# Side-chain replacements in a minibinder against a Sphingobium GST protein

The target was a GST N-terminal domain-containing protein from Sphingobium, possibly a single domain of it: MPGACSGVAMIALEEAGLDYEDRVINIFAGEQRSASYLSVNPKGKVPALRFDGCLITEGAGILIFIDEQYPEARLLPSGNAAQKAQYRSDLIWCSNTLHPLARSIMMPDRIAPGAPESARAVAIEQLRDILASSSGRFPEWWNGRDWSITDAYVAWCLGLAVLGGFDLASFPEVQSYLERAGRRESARRARSRERAALADAGIQLPPGFSL

The starting design was a 66-residue minibinder: MSLSELFNFLLYFLFSFFFFSFEQMEEIKEFRKGDYTEEDVEKFFAKLIEISEEEERERERERERE

Structure prediction before any mutation:
């Protein structure tokens, strides 16, 4: 099951100017559940970051780690311990609130096989409430005047919801926000690199989609 | 799974690795409105790839002007 925010982790690595190796895991073939992958990551999920022999899992955890290791990249704003906790909590909130809502909009049959339309409708209403209550963040960036990795994560989650059919007609400032987030150079570099990695990996689509 | 479920799964898979551009998002929105076949889905993903390639070529031309 895709659902990892691999692109957001890549954006963070690009912002930090890090040299990294990108491995594409073929979830169509269940590779994330293979014995070879489970020996690396027993959780059987993506993304995962290997650093100095340590495996770091969960997308929000990876982002927090990169920010701590490379503070000069300013992935999150500077601040005292409480302010830093607030910034990190928003990354966790993306992982445990925004992403699941977007997933329910995108793949309701996998979330609620017996009632997919109801699950989708509830997720849409909850996401609309979130956008309304967060409306002040979208004219600029989530944490103020400067971009942070939180914007990449929010944009990824909202982009997934839009892919699932979430309507932005009532939220024109969100539409502008997503466009601005996509124009960031680290986002463009990450996109280009992941596209190349998918091509090099030779990922085969399910039968009927071999291109 | 149904054709629409497969389409969404493929989109989700690709989006997990990289964001789609605004042009690609608009093409996806319009494609969903129509009645499409499996052949149409195959052609559509080829179109999404072509859009990505043209955007990269245009970015290269922009760098030449700087």
């Amino acid at each position: 099951m895709p659902g990892a925010c691999s692109g957001v982790a890549m954006i963070a690595l690009e912002e930090a100017g890090l040299d990294y190796e990108d491995r594409v895991i073929n979830i169509f073939a269940g590779e994330q559940r293979s014995a070879s992958y489970l020996s690396v990551n027993p959780k059987g999920k993506v993304p995962a970051l290997r650093f100095d022999g340590c495996l770091i899992t969960e997308g929000a955890g990876i982002l927090i780690f990169i920010d701590e290791q490379y503070p000069e990249a300013r992935l999150l704003p500077s601040g005292n311990a409480a302010q830093k906790a607030q910034y990190r909590s928003d990354l966790i909130w993306c992982s445990n609130t925004l992403h699941p809502l977007a997933r329910s909009i995108m793949m309701p049959d996998r979330i609620a096989p017996g009632a997919p339309e109801s699950a989708r409708a509830v997720a849409i209403e909850q996401l609309r409430d979130i956008l309304a209550s967060s409306s002040g963040r979208f004219p600029e960036w989530w944490n103020g005047r400067d971009w942070s990795i939180t914007d990449a994560y929010v944009a990824w989650c909202l982009g997934l919801a839009v892919l699932g059919g979430f309507d932005l007609a009532s939220f024109p400032e969100v539409q502008s926000y997503l466009e601005r987030a996509g124009r960031r150079e680290s986002a463009r570099r990450a996109r280009s690199r992941e596209r190349a990695a998918l091509a090099d990996a030779g990922i085969q689509l399910p039968p009927g989609f071999s291109l | 799974m149904s054709l629409s479920e497969l389409f969404n799964f493929l989109l989700y898979f690709l989006f997990s690795f990289f964001f789609f551009s605004f042009e690609q998002m608009e093409e996806i929105k319009e494609f969903r409105k129509g009645d499409y076949t499996e052949e149409d889905v195959e052609k559509f993903f080829a179109k999404l790839i072509e859009i990505s390639e043209e955007e990269e070529r245009e970015r290269e031309r922009e760098r030449e002007r700087e």

The site combined a hydrophobic patch (target I27, F28, L198, L205 and F209), a helical surface around W156, L160 and L163, and a charged stretch from E185 to R195. The binder's aromatic-rich first helix made most of the contacts, joined by a short loop and two more helices.

Nothing was measured in a lab: both the structures and the verdicts on them came from computational prediction. Each variant was built on and compared with the parent, the best design up to that point. Replacements always refer to the binder.

## F19Y and E42Y

Together, F19Y and E42Y had no appreciable predicted effect and were not kept. In the binder's loop, F19 had packed against target I11, A155 and W156, whereas Y19 lay against R191. In the third helix, E42 had only grazed target F209, while Y42 covered P206, P207 and F209. Gains and losses may have cancelled, though a shift in the pose complicated the comparison.

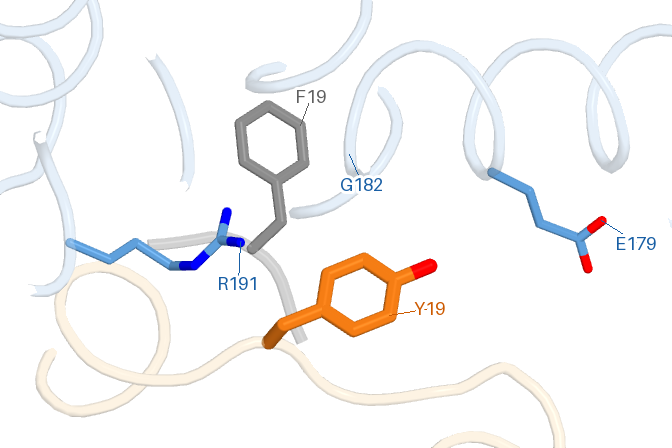
F19Y near target E179, G182 and R191, with the old binder laid onto the new pose, the old side chain gray, the new one orange and target residues blue. Dashes in these pictures mark polar contacts in a single prediction; a bond that most other predictions lack is treated as absent in the text.

## F9Q

F9Q performed about as well as the parent in silico and was set aside. In the first helix, glutamine kept the contacts with target F28 and M107 and lost the one with P2. An aromatic ring seemed dispensable here.

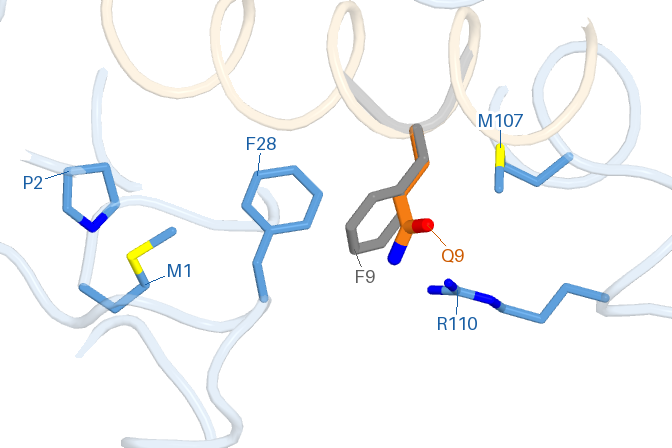
F9Q with target P2, F28, M107 and R110.

## F19V and F22L

The pair F19V and F22L left predicted binding essentially unchanged, so the parent stayed. V19 touched target R191 in place of I11, A155 and W156. In the second helix, F22 had rested on target Q175, while L22 only brushed Q175 and E179. Neither ring appeared essential in this parent.

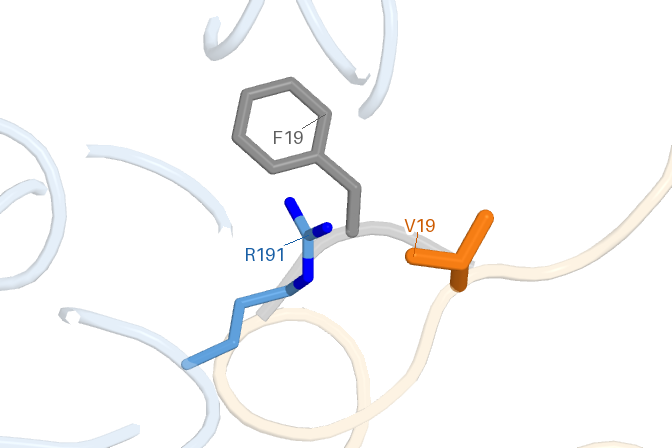
F19V beside target R191, with the old binder laid onto the new pose.

## M25L and E55W

M25L with E55W was predicted to weaken binding and was dropped. M25, in the second helix, had packed against target G159, V162 and L163, while E55, in the third, had scarcely reached R191. The variant could not be placed reliably on the target, so its contacts offered no explanation.

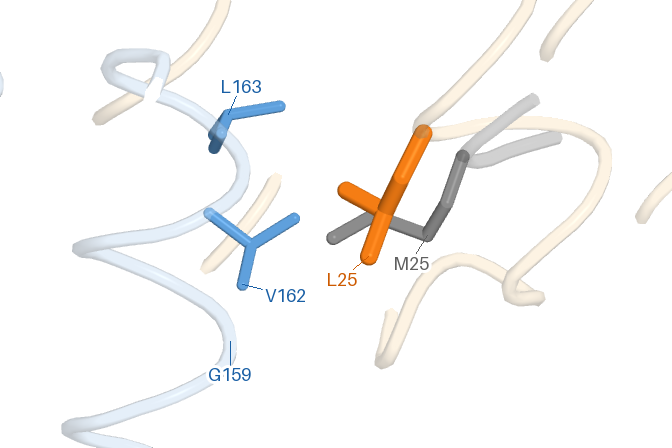
M25L with target G159, V162 and L163.

## L10M and M25D

The predicted effect of L10M and M25D was negative, and neither was retained. L10, in the first helix, had sat against target F28, L205 and F209. Aspartate at 25 would bring a charge to the nonpolar surface around target L163, a plausible cost, but the pose was again too uncertain to interpret and either replacement could have been responsible.

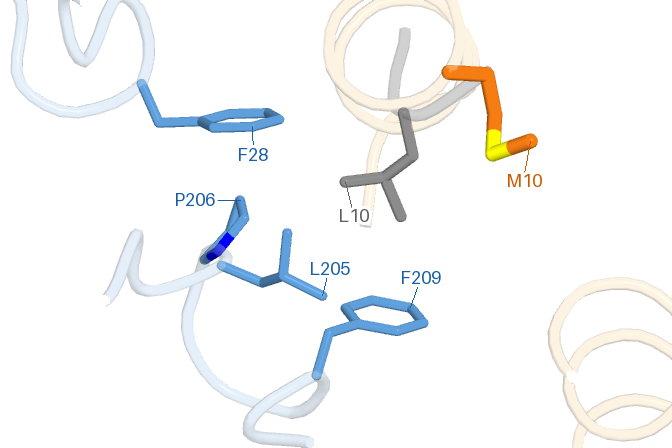
L10M with target F28, L205, P206 and F209, the variant laid onto the earlier design's pose.

## F15H

F15H was predicted to strengthen binding greatly, and this variant became the parent. Like phenylalanine, histidine at this first-helix position packed against target W156, G159, L160 and L163 and made a backbone hydrogen bond to W156. It also added hydrogen bonds to the backbone of W156 and L160.

Imidazole is a flat ring with nitrogens that can hydrogen bond, so it probably satisfied polar backbone groups while preserving the packing. Elsewhere, binder F13 and L14 gained contact with target L205.

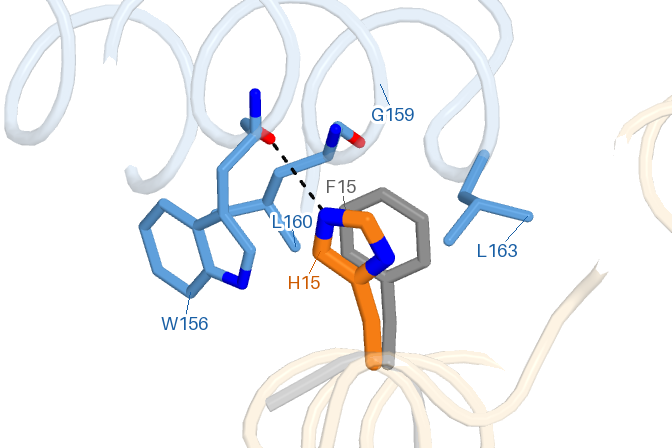
F15H with target W156, G159, L160 and L163.

## F13K and F22P

Combining F13K and F22P was computed to be strongly unfavorable, and both were discarded. F13, in the first helix, had spanned target I27, F28, L198, I203 and L205, but lysine reached only I27 and F28. P22 lost the contacts with target Q175 and E179. A charge in the hydrophobic patch was a likely cost, although proline may also have disturbed the second helix.

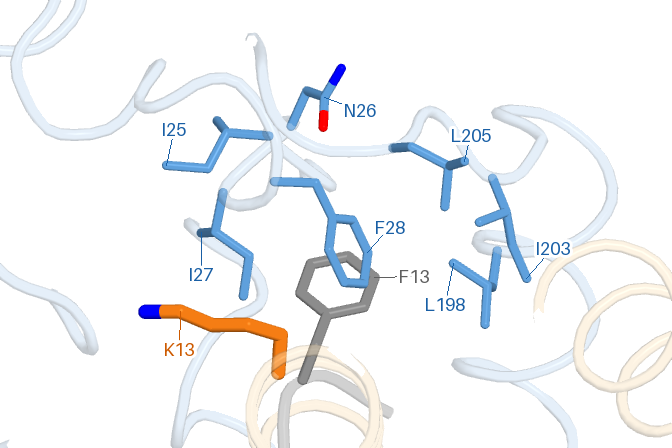
F13K with target I27, F28, L198, I203 and L205.

## F17Y and F45Y

The variant carrying F17Y and F45Y underperformed by a wide margin in silico and was rejected. Y17, in the first helix, kept target V24 and E194, exchanged L198 for C5, and hydrogen bonded to the backbone of I25. In the third helix, Y45 lost the packing that F45 had made on target F209. The new hydrogen bond apparently did not make up for lost nonpolar contact, but the two hydroxyls were not tested separately.

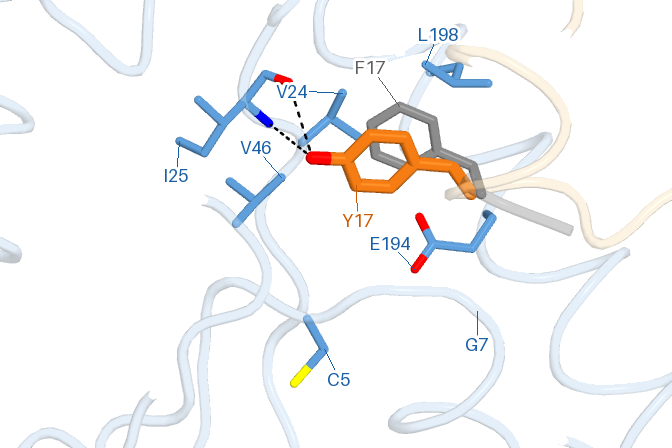
F17Y with target C5, V24, I25, E194 and L198.

## Y12F

Y12F was predicted to destabilize the complex markedly, so tyrosine stayed. The first-helix ring still packed against target M106, M107 and L160, but without its hydroxyl it lost the hydrogen bond to H99, along with contact with R103. This suggested that a polar tip suited the spot where the nonpolar surface met those two polar residues.

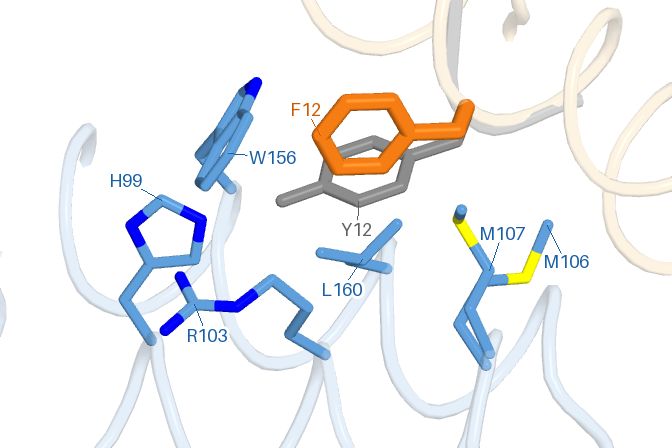
Y12F with target H99, R103, M106, M107 and L160.

## E56R

The predicted effect of E56R was strongly negative, and it was not kept. From the third helix, E56 had formed a salt bridge with target R195 and a hydrogen bond with S192. Arginine made no consistent contact with the target. Reversing the charge probably turned attraction into repulsion along this arginine-rich stretch.

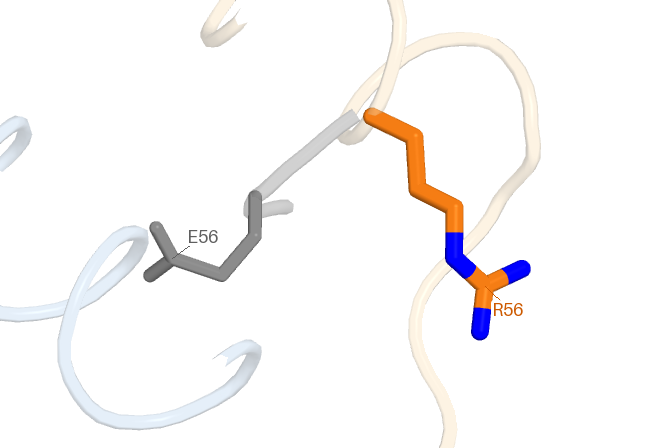
E56R, with the old binder laid onto the new pose and no target residue close enough to be drawn.

## M25Y

M25Y was computed to be roughly neutral, and the parent was retained. Tyrosine kept the contacts with target G159 and L163 but lost V162. The position evidently had room for a large ring, with no clear benefit.

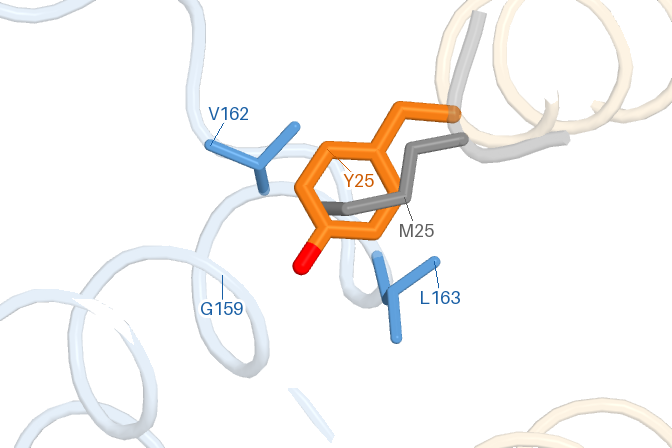
M25Y with target G159, V162 and L163.

## F13E

On its own, F13E was predicted to weaken binding severely and was discarded. Like lysine before it, glutamate touched target I27 and F28 but gave up L198, I203 and L205. With no second replacement involved, the loss could be assigned to position 13. The likely cause was exchanging a broad nonpolar ring for a charged group that is costly to bury.

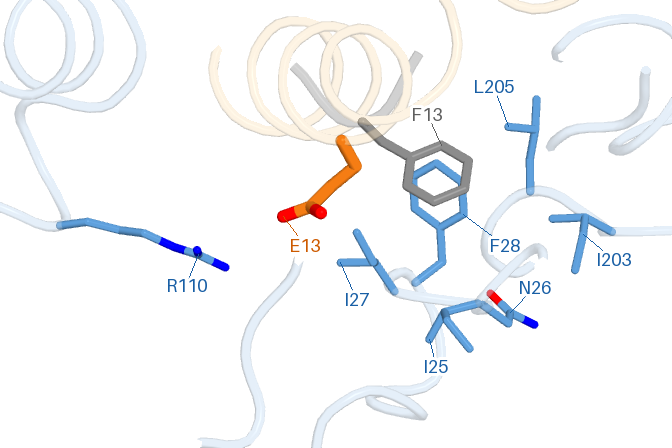
F13E with target I27, F28, I203 and L205.

## S16Q and F18M

With S16Q and F18M, the variant outperformed the parent in silico and took its place. Q16, in the first helix, kept serine's backbone-to-backbone hydrogen bond with target G7. In the loop, F18 had lain against target I11, W156 and A187, while M18 packed on G7, I11 and W156. Flexible methionine may have fitted that recess better, but neither replacement could be credited alone.

Binder Y12 gained contact with target I27 and lost its hydrogen bond to H99. That bond was therefore not indispensable, and may not fully explain the Y12F result.

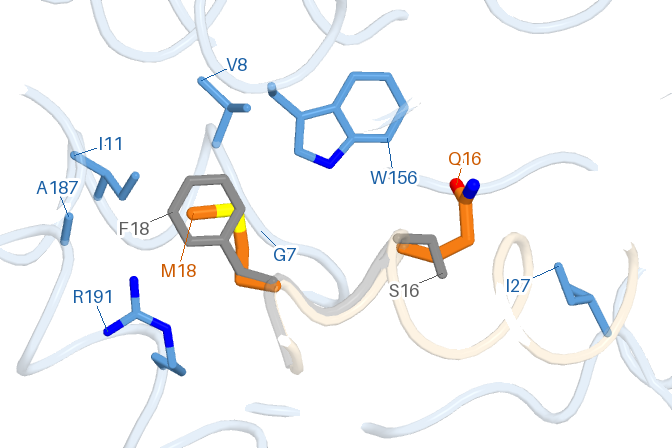
F18M and S16Q with target G7, V8, I11, W156 and A187.

## M18Y

M18Y was predicted to destabilize the complex, so methionine remained. Tyrosine left target G7, I11 and W156 and lay against R195 instead. Phenylalanine had reached this recess in the previous parent, so the ring alone was an unlikely obstacle. The added hydroxyl, or the neighboring Q16, may have made the fit harder.

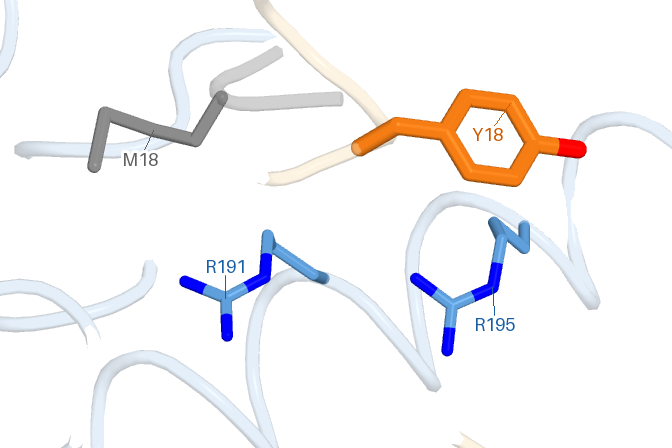
M18Y near target R191 and R195, with the old binder laid onto the new pose.

## Q16M and F19P

A large negative effect was predicted for Q16M with F19P, and both were dropped. M16 kept the backbone bond to target G7 and added packing on I27 and V46. F19, which in this parent packed on target R195 and bonded to it through the backbone, gave way to a proline with a backbone bond to R191. Since tyrosine and valine had been tolerated at 19 earlier, proline's rigidity was one possible cause, though M16 could not be excluded.

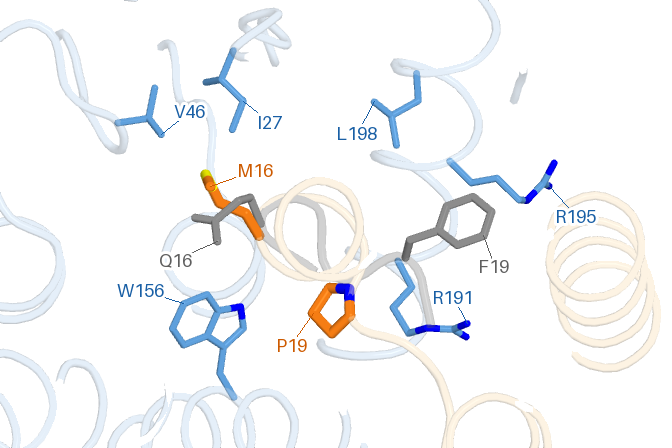
Q16M and F19P with target I27, V46, R191 and R195.

## F13L and F19Q

F13L together with F19Q fell far below the parent in silico and was rejected. The pose shifted, and L13 left the hydrophobic patch, making only glancing contact with target Y37 and L38. Q19 lost R195 and just skimmed target I11, W156 and R191. Hydrophobicity without a broad ring may have been insufficient at 13, but the paired replacement left this uncertain.

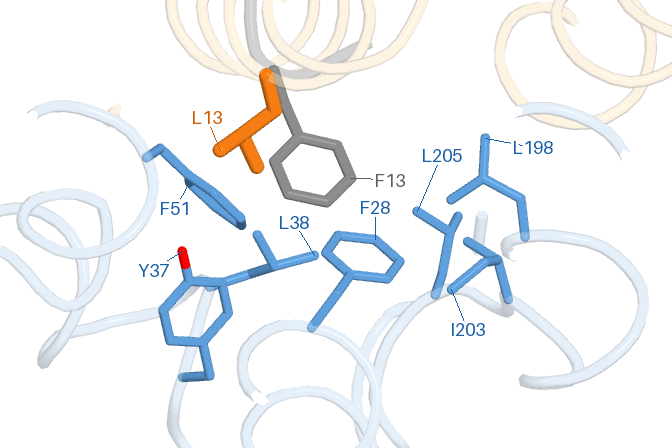
F13L with target F28, Y37, L38, L198, I203 and L205.

## Q24D and I49L

The pair Q24D and I49L was computed to be highly unfavorable and was not adopted. In the second helix, D24 turned a hydrogen bond with target R195 into a salt bridge. In the third, L49 packed on target L211 as isoleucine had. These local contacts did not explain the drop, although elsewhere binder F13 lost target L205 and binder L14 lost L211.

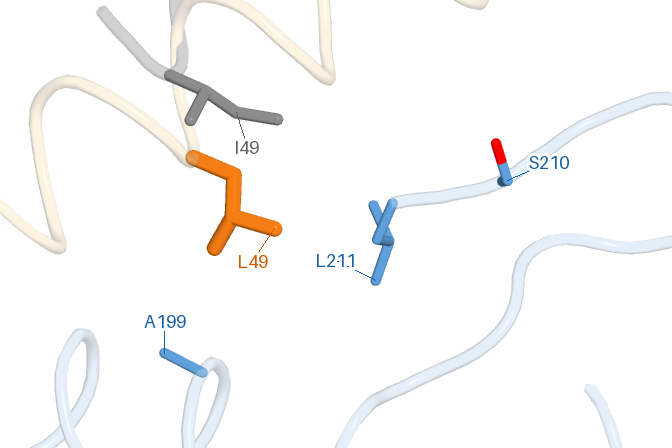
I49L with target A199, S210 and L211.

## The final design

The best design overall carried F15H, S16Q and F18M. It far outperformed the start in silico, and its interface was predicted with confidence.

Its sequence was: MSLSELFNFLLYFLHQFMFFSFEQMEEIKEFRKGDYTEEDVEKFFAKLIEISEEEERERERERERE

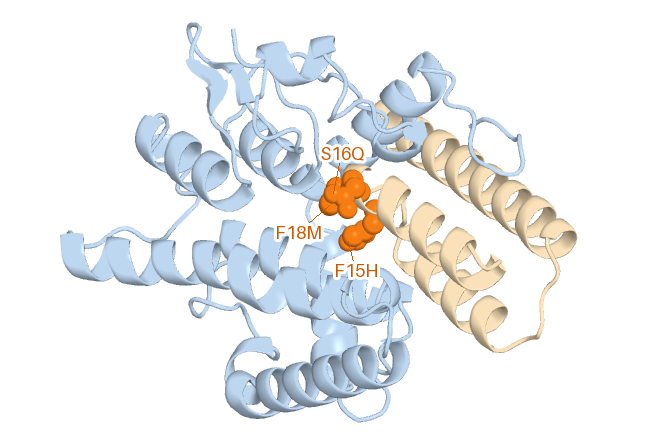
The final complex, with the target pale blue, the binder pale orange and side chains that differ from the start as orange spheres.

## What the target wants from a binder

The predictions favored a first helix that combined nonpolar packing with well-placed polar atoms. Single replacements gave the clearest evidence: phenylalanine at 13 for the patch around target F28 and L198, histidine at 15 for the backbone of target W156 and L160, and tyrosine at 12 beside target R103 and M106. Methionine at 18, paired with glutamine at 16, suited the recess by target I11 and W156. In the third helix, glutamate at 56 complemented target R195.

Positions 9 and 25 accepted glutamine and tyrosine respectively, and 19 and 22 tolerated some changes in the starting design. The predictions argued against charge at 13, removing the hydroxyl at 12, tyrosine at 18 and arginine at 56. Prolines at 19 and 22 and aspartate at 25 were also suspect, though tested only in pairs. An extra hydrogen bond or salt bridge did not guarantee better predicted binding, and the clearest gain came from adding polar contacts while preserving the packing around them.